The target is a neutral endopeptidase from Bradyrhizobium.

Target sequence: MSDPVSTIFEKASVKQGTEMTEAILSIDAFIEGNNQRAPLQIIVFAPERTDQSEYACLVRAPSLLGPDKLIYGIDQEQAKSLAIGFVKRLLKDKRLVDGSGKALKF

Starting minibinder sequence: MREYRRKVEELAKEFDLFPAAGLGERPDGKRALYLQFFRKDGSEIFFIKAVAPSKNKARGVSRDLLRRLFEAFQRGEEEEFRALLEEILEELLQ

The two are predicted to dock like this:
């Protein structure tokens, strides 16, 4: 073991990225329309406490939102509930399908 | 509290907006209201945050003030919008 810390750091760097903010919802699908399917990725991360004692969930959906969005709540459970509701509203008028074209319901 | 959240959602829908509305007591004992309003595409229009120093002071925003705020927003009346936002913040801190 010439450098076990270096090996751990590379994997910990990936883990730090994922471990700092754990996903509580992950959607990997397509939006269907106009005889085309556009890929869609949505990730809602676990609520984190802000520097101002708020709780916020990060919502990542690059094709729909561009930049990430923070959804705030008074505690972890409220922030989670509001962030999931935000995703449901974002997808309300969209037809989701998987890679085979089978309809997905969220 | 669910009644307040529902009334805010119904009003925002009239203006093609939808809210993420958090209201209640934080783990630190302070009452807070976090109102975020979004367009259908998810872009955030504005964010109203109010935090009261005691458990019994934070209140919901009046329906009439929110309606007037949305109307001023849609008309592009910047001075009226700012004045209404200040009135909403004062109401939330009572």
């Amino acid at each position: 073991m010439s450098d076990p810390v270096s090996t751990i750091f590379e994997k910990a760097s990936v883990k730090q990225g994922t471990e700092m903010t754990e996903a509580i919802l992950s959607i990997d699908a397509f939006i269907e329309g106009n005889n085309q399917r556009a890929p869609l990725q949505i990730i809602v991360f676990a609520p984190e406490r802000t520097d101002q004692s708020e709780y916020a969930c990060l919502v990542r959906a690059p094709s729909l939102l561009g930049p990430d969005k923070l959804i705030y709540g008074i505690d972890q459970e409220q922030a989670k509930s509001l962030a999931i509701g935000f995703v449901k509203r974002l997808l309300k008028d969209k037809r989701l399908v998987d890679g085979s074209g089978k309809a997905l319901k969220f | 509290m669910r009644e307040y959240r529902r009334k805010v959602e119904e009003l925002a829908k009239e203006f093609d907006l939808f809210p993420a509305a958090g209201l209640g007591e934080r783990p630190d004992g302070k009452r807070a209201l976090y109102l975020q309003f979004f367009r259908k595409d998810g872009s955030e229009i504005f964010f109203i945050k109010a935090v009261a120093p005691s458990k019994n002071k934070a209140r919901g925003v009046s329906r009439d003030l929110l309606r007037r705020l949305f109307e001023a927003f849609q008309r592009g009346e910047e001075e009226e919008f700012r004045a209404l936002l200040e009135e909403i913040l004062e109401e939330l801190l009572q």

Every structure and binding effect here is a computed estimate, still to be confirmed by experiment.

## Design 1: positions 25 and 26

We give the binder aspartate in place of Glu25 and methionine in place of Arg26, and predicted recognition of the target is far poorer than at the start. No reliable pose emerges. Glu25 only grazes the target's Ile74, but Arg26 hydrogen-bonds to the target's Gln52 backbone and rests against Ser53 and Ile74. Methionine cannot donate that bond, a plausible cause.

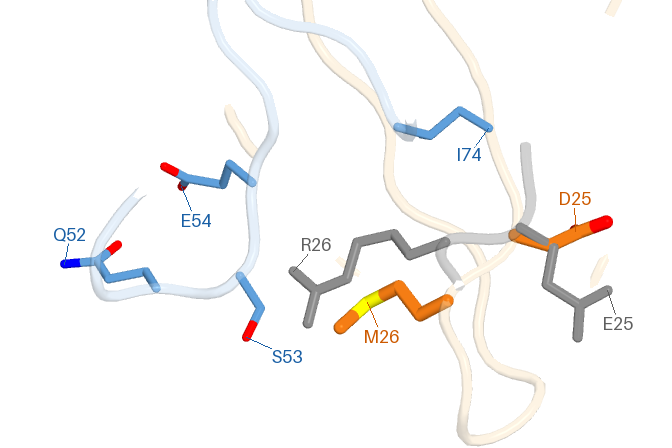
Met26 and Asp25 are laid onto the earlier pose near target Gln52, Ser53 and Ile74, with old side chains gray, new ones orange and target residues blue. In every panel, a dashed line is a polar contact in that particular model; the text goes by what most predictions agree on, which may be fewer bonds.

## Design 2: positions 26 and 44

Bearing proline in place of Arg26 and arginine in place of Glu44, the binder is predicted to bind far less strongly, again without a trustworthy pose. Proline removes arginine's hydrogen bond and may distort the strand, while Arg44 puts positive charge where glutamate brushed the target's Lys69.

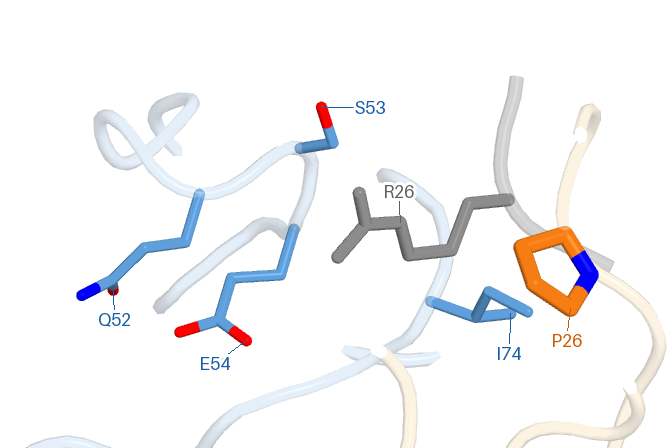
Proline replaces Arg26 near target Gln52, Ser53 and Ile74.

## Design 3: positions 27 and 40

Glutamate in place of both Pro27 and Lys40 makes the binder bind better in the model. In a shifted pose, Glu27 lies against the target's Tyr55, as proline did, and adds a hydrogen bond to it. Lys40 hardly reached the target's Leu90, whereas Glu40 forms a salt bridge with its Arg89. Either loop mutation could help, and we keep both.

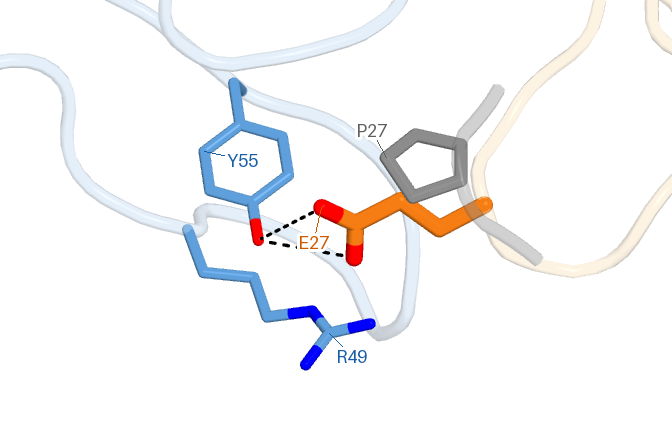
Glutamate replaces Pro27 near target Arg49 and Tyr55, with the old binder laid onto the new pose.

## Design 4: positions 18 and 47

With glutamate in place of Phe18 and valine in place of Phe47, predicted recognition is poorer than in the best design so far. Position 18 still meets the target's Arg89 but leaves its Phe86, and the binder shifts, losing Glu40's salt bridge. Val47 stays against the target's Tyr72 and gains a backbone bond to its Glu10, apparently too little compensation.

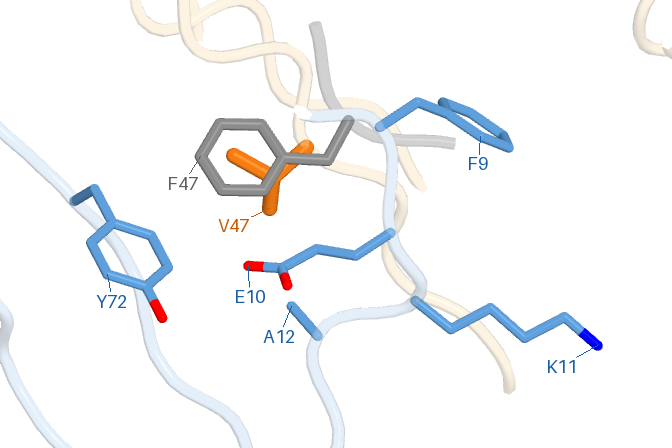
Valine replaces Phe47 near target Glu10 and Tyr72.

## Design 5: positions 38 and 78

Carrying methionine in place of Phe38 and isoleucine in place of Glu78, the binder is expected to bind much less strongly. Phe38 spans the target's Ile71 and Phe86, while methionine holds only Phe86. The pose moves, and the binder's Phe18 and Glu40 lose their grip on Phe86 and Arg89. Position 78 makes no lasting contact either way, so suspicion falls on the missing ring.

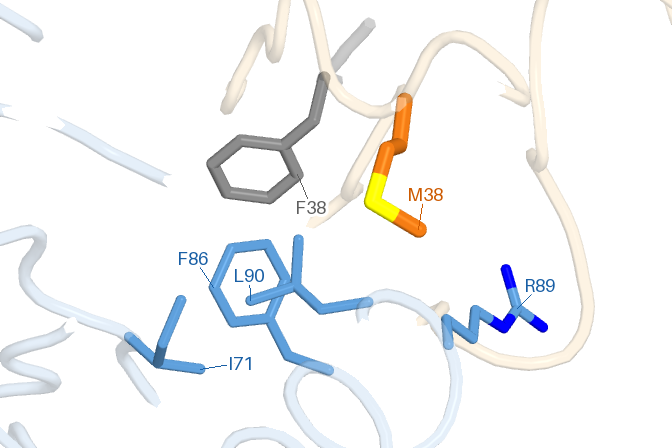
Methionine replaces Phe38 near target Ile71 and Phe86.

## Design 6: positions 21 and 57

Isoleucine in place of Ala21 and leucine in place of Lys57 improve predicted binding. The contacts don't explain it: position 21 only skims the target's Leu82 before and after, and helical position 57 has no steady partner. Both mutations are carried forward.

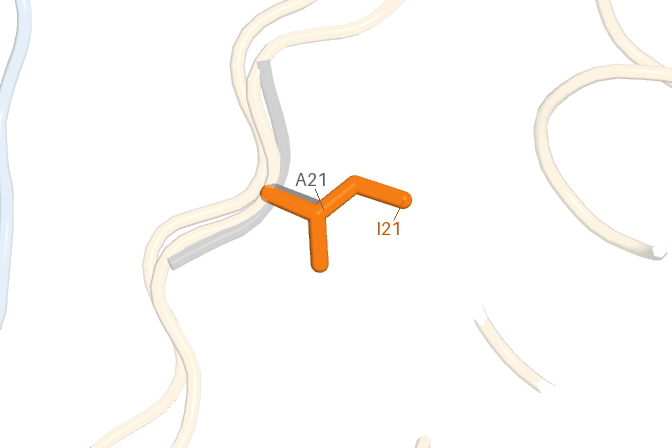
Isoleucine replaces Ala21, with no target residue close enough to draw.

## Design 7: positions 18 and 44

In the variant with leucine in place of Phe18 and alanine in place of Glu44, computed recognition is poorer. Leucine keeps the target's Phe86 but trades Arg89 for Leu90, and Ala44 gives up a faint contact with the target's Lys69. The pose shifts, and Arg89 pairs with the binder's Glu9 instead of Glu40. Hydrophobicity alone may not suffice at position 18.

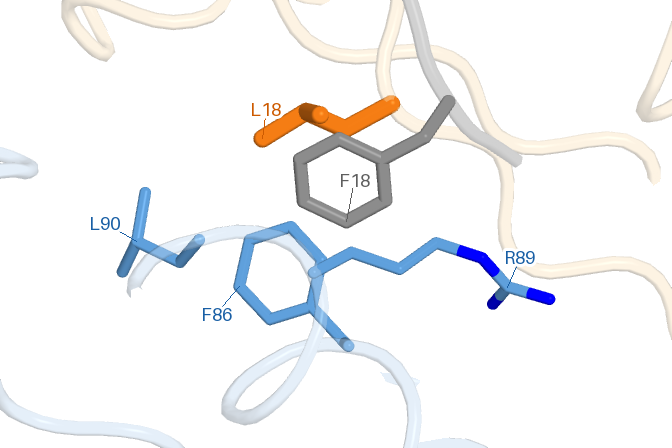
Leucine replaces Phe18 near target Phe86, Arg89 and Leu90, with the old binder laid onto the new pose.

## Design 8: positions 27 and 47

Bearing glutamine in place of Glu27 and leucine in place of Phe47, the binder is predicted to bind less strongly. Leu47 still meets the target's Tyr72, but Gln27 scarcely reaches its Tyr55, and the shifted binder loses the hydrogen bond from Lys49 to the target's Gln52. A charged carboxylate may hold the tyrosine hydroxyl better than an amide does.

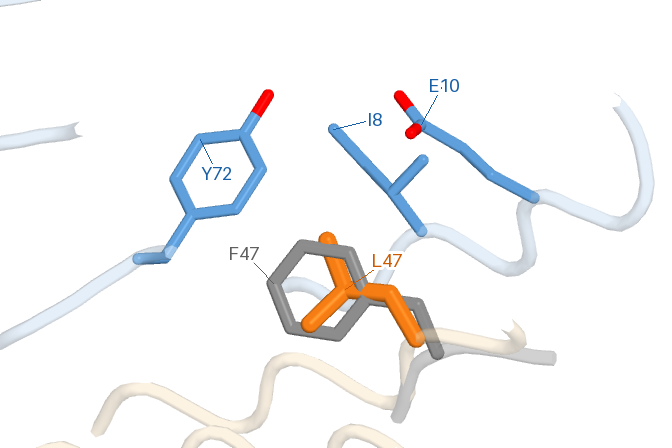
Leucine replaces Phe47 near target Ile8 and Tyr72, with the old binder laid onto the new pose.

## Design 9: positions 23 and 27

Phenylalanine in place of Leu23 and leucine in place of Glu27 make modelled binding worse. Position 23 keeps its bond to the target's Gln78, which uses the binder's backbone. Leu27 lies against the target's Tyr55 but cannot hydrogen-bond to it, and the binder's Lys49 again releases Gln52 as the pose moves. These polar losses may explain the decline.

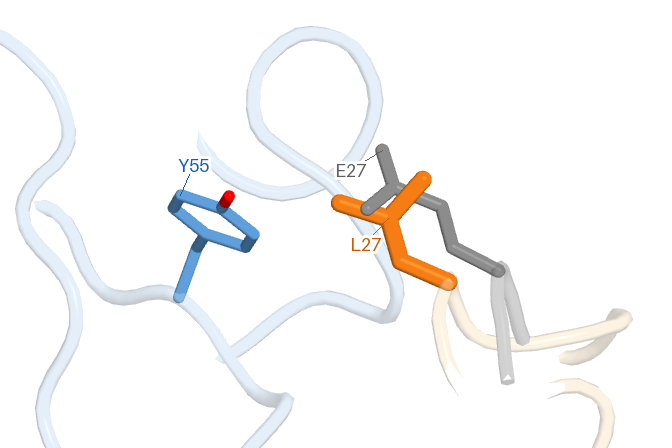
Leucine replaces Glu27 beside target Tyr55, with the old binder laid onto the new pose.

## Design 10: positions 5 and 40

With alanine in place of Arg5 and glutamine in place of Glu40, predicted recognition about equals that of the best design so far, which we retain. Arg5 had only a glancing contact with the target's Gln78. Gln40 replaces the salt bridge to the target's Arg89 with a hydrogen bond, suggesting that a neutral polar partner can serve here.

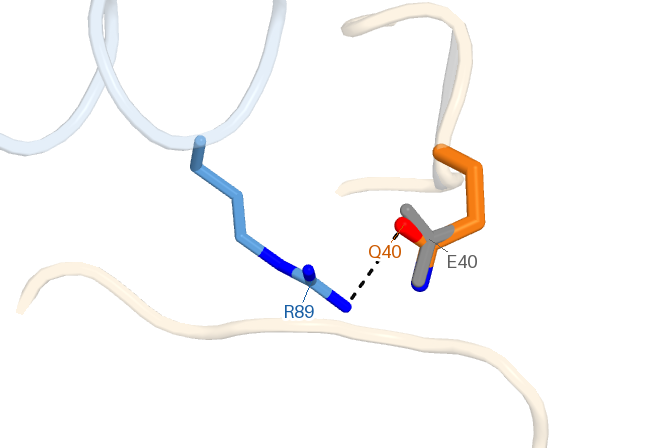
Glutamine replaces Glu40 beside target Arg89.

## Design 11: positions 27 and 38

Given arginine in place of Glu27 and aspartate in place of Phe38, the binder is expected to bind less strongly. Arg27 loses the hydrogen bond to the target's Tyr55. Asp38 forms salt bridges with the target's Lys69 and Arg89, but in the shifted pose neither it nor the binder's Phe18 covers Phe86, and Glu40 loses its bridge. New charge pairs seem not to repay these losses.

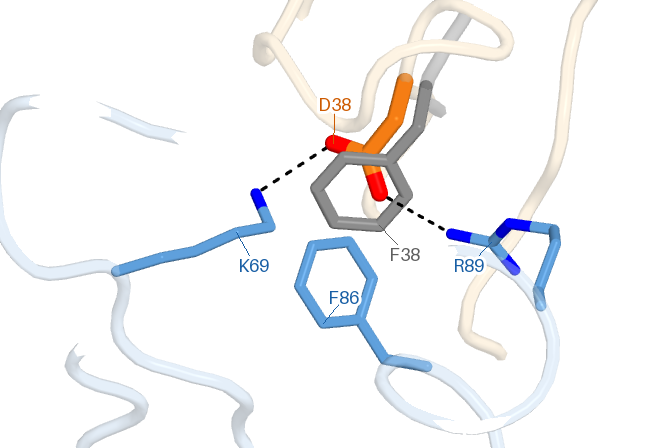
Aspartate replaces Phe38 near target Lys69, Phe86 and Arg89, with the old binder laid onto the new pose.

## Design 12: positions 27 and 42

Methionine in place of Glu27 and glutamate in place of Gly42 make predicted binding far worse. Met27 leaves the target's Tyr55 entirely. Gly42 sits lightly by the target's Leu65, Lys69, Phe86 and Leu90, where a charged side chain may not fit. Glu42 finds no steady partner, and the displaced binder loses Glu40's salt bridge.

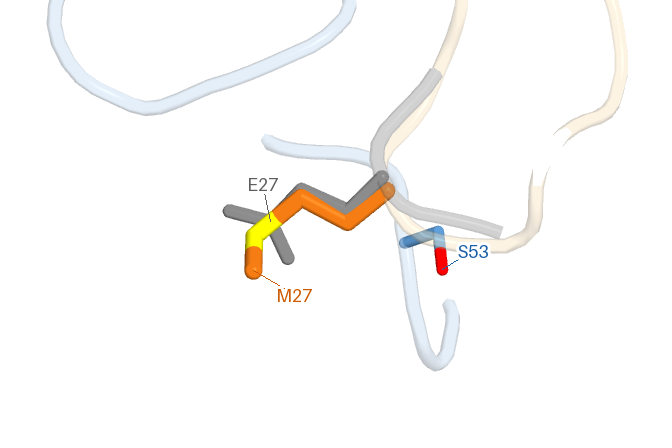
Methionine replaces Glu27 near target Ser53, with the old binder laid onto the new pose.

## Design 13: positions 26 and 36

In the variant with glutamine in place of Arg26 and phenylalanine in place of Gln36, computed recognition is far poorer, with no dependable pose. Gln36 hydrogen-bonds to the backbone of the target's Leu70 and Tyr72, which phenylalanine cannot do. Glutamine at 26 can donate a bond but may lack arginine's reach toward Gln52. Either change could be responsible.

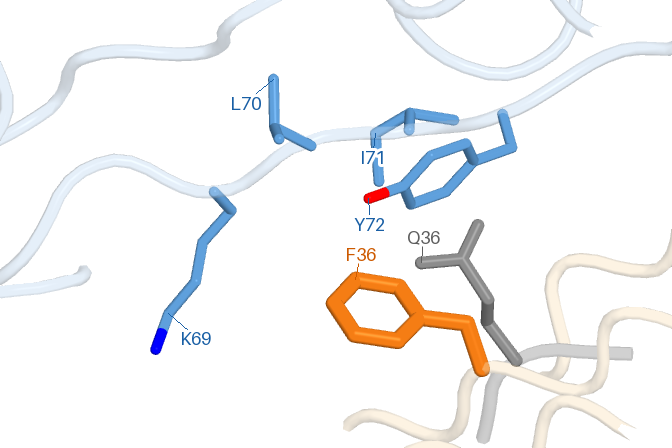
Phenylalanine replaces Gln36 near target Leu70 and Tyr72.

## Design 14: positions 27 and 41

Bearing glutamine in place of Glu27 and leucine in place of Asp41, the binder is predicted to bind less strongly. Leu41 turns a marginal contact with the target's Leu64 into close packing and a backbone bond. But Gln27 again slips from Tyr55, and the repositioned binder loses its bonds to the target's Gln52 and Glu40's bridge to Arg89, probably outweighing the gain.

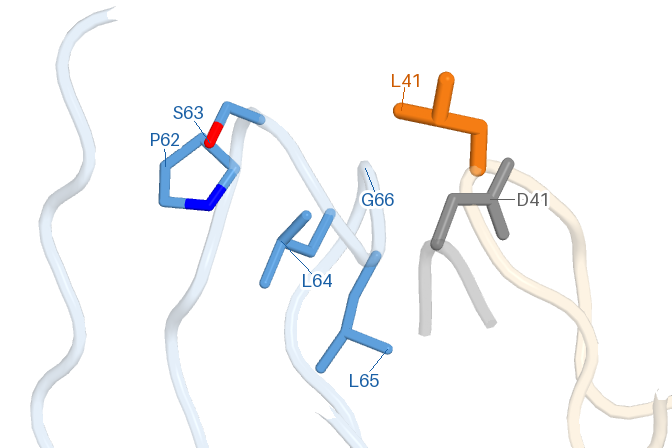
Leucine replaces Asp41 near target Leu64 and Leu65, with the old binder laid onto the new pose.

## Design 15: positions 18 and 25

Glutamate in place of Phe18 and isoleucine in place of Glu25 make the binder bind worse in the model. Position 25 still only brushes the target's Ile74. Glu18 gains salt bridges to the target's Arg89 and Lys92 but abandons Phe86, and the binder's Glu40 loses Arg89. Even well-matched charge appears a poor trade for this ring.

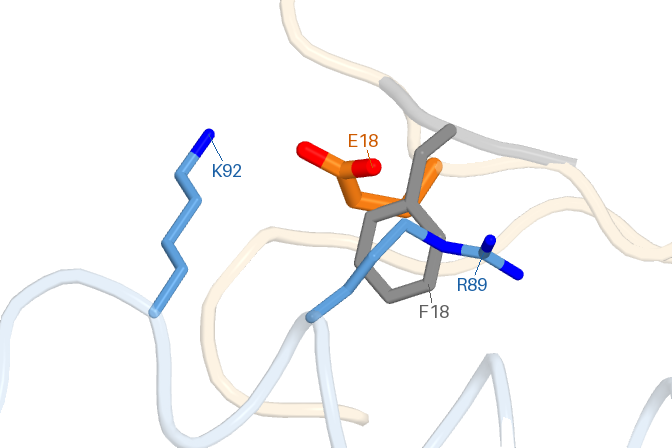
Glutamate replaces Phe18 near target Arg89 and Lys92, with the old binder laid onto the new pose.

## Design 16: positions 18 and 38

With asparagine in place of Phe18 and leucine in place of Phe38, predicted recognition is poorer. Asn18 hydrogen-bonds to the target's Arg89 and Phe86 backbone, while Leu38 keeps Phe86 but exchanges Ile71 for Lys69. The binder shifts, losing Gln36's bond to the target's Leu70 and Glu40's salt bridge. The broad rings may be what holds it in register.

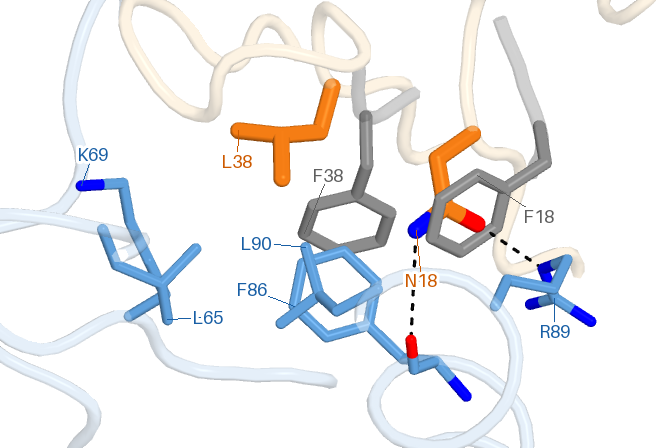
Asn18 and Leu38 appear near target Lys69, Phe86 and Arg89, with the old binder laid onto the new pose.

## Design 17: positions 20 and 81

Carrying valine in place of Ala20 and tyrosine in place of Phe81, the binder is predicted to bind more strongly. Alanine only grazed the target's Ile71, whereas valine, in an adjusted pose, settles against its Leu82. Tyr81 gains just a light touch on the target's Val5. Added hydrophobic packing is the likelier explanation, though it isn't isolated. We keep both.

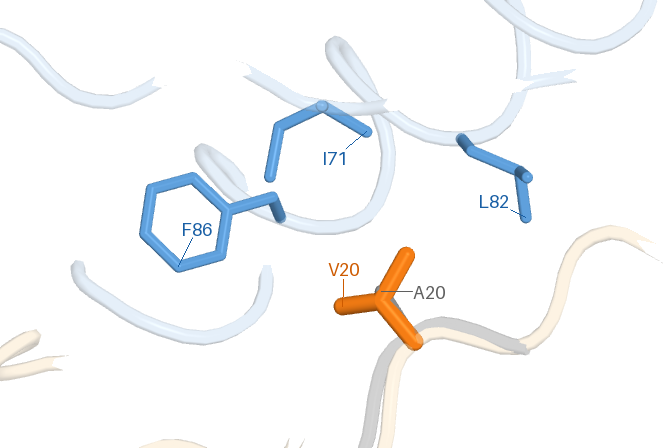
Valine replaces Ala20 near target Ile71, Leu82 and Phe86, with the old binder laid onto the new pose.

## Design 18: positions 20 and 34

Alanine in place of both Val20 and Tyr34 makes computed binding worse. Position 20 loosens its hold on the target's Leu82. Tyr34 covers the target's Glu54, Tyr72, Gly73 and Ile74, a surface far too wide for a methyl group. The binder's Glu27 also loses Tyr55, and Lys49 its bond to Gln52, so the lost bulk may have supported neighbouring contacts.

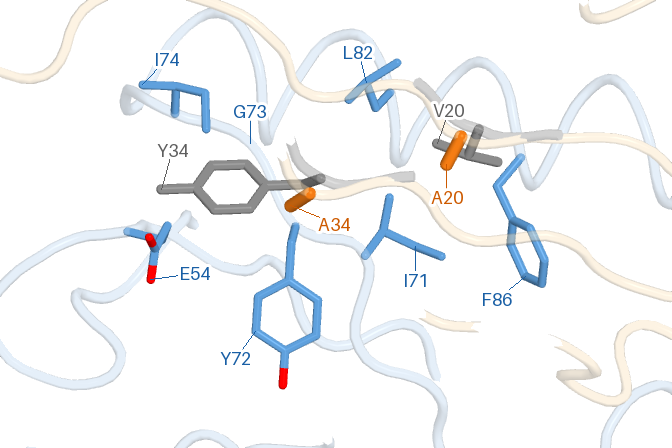
Alanines replace Tyr34 and Val20 near target Glu54, Tyr72, Ile74 and Leu82.

## Design 19: positions 45 and 89

In the variant with tyrosine in place of Ile45 and asparagine in place of Leu89, predicted recognition is poorer than in the best design so far. Only faint contacts with the target's Val5 and Lys11 disappear, which does little to explain the result.

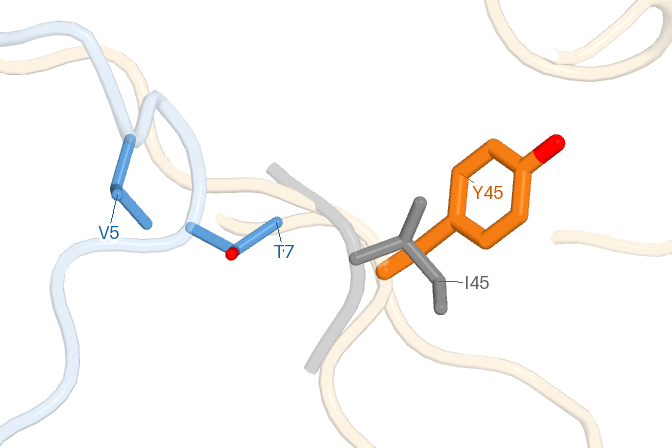
Tyrosine replaces Ile45 near target Val5 and Thr7.

## The resulting binder

Design 17 is the best overall, predicted to bind far better than the start. It carries Val20, Ile21, Glu27, Glu40, Leu57 and Tyr81.

Final sequence: MREYRRKVEELAKEFDLFPVIGLGEREDGKRALYLQFFREDGSEIFFIKAVAPSKNLARGVSRDLLRRLFEAFQRGEEEEYRALLEEILEELLQ

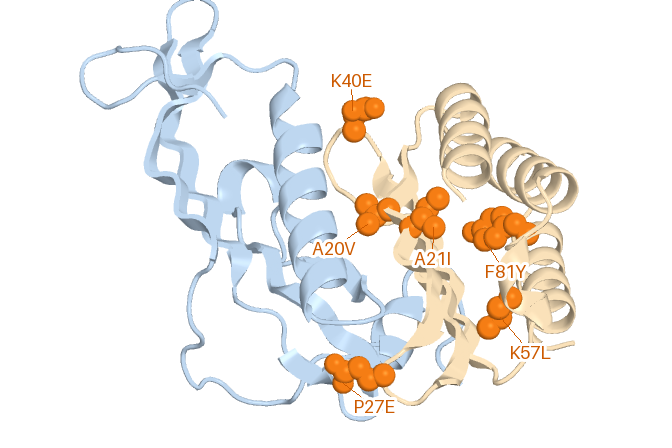
The final complex shows the target in pale blue, the binder in pale orange and side chains that differ from the start as orange spheres.

## What this target wants

Although mutations always came in pairs, the predictions favor a consistent pattern. The target's hydrophobic Ile71, Leu82 and Phe86 suit phenylalanines at binder positions 18 and 38, with valine at 20. Along its strands, the target suits the broad ring of the binder's Tyr34, with Phe47 against the target's Tyr72 and Ile8.

Around this packing, the favored binder has Arg26 and Gln36 bonding to the target's backbone, Glu27 bonding to Tyr55, and glutamate or glutamine at 40 facing Arg89. Its Lys49 engages the target's Gln52 and Glu54, and its backbone at 23 meets Gln78, though neither contact is shown to be essential.

The predictions argue against replacing Arg26 or Glu27, shrinking the interface rings or trading them for charges, and probably against crowding Gly42. Above all, they discourage new contacts that come at the price of established ones.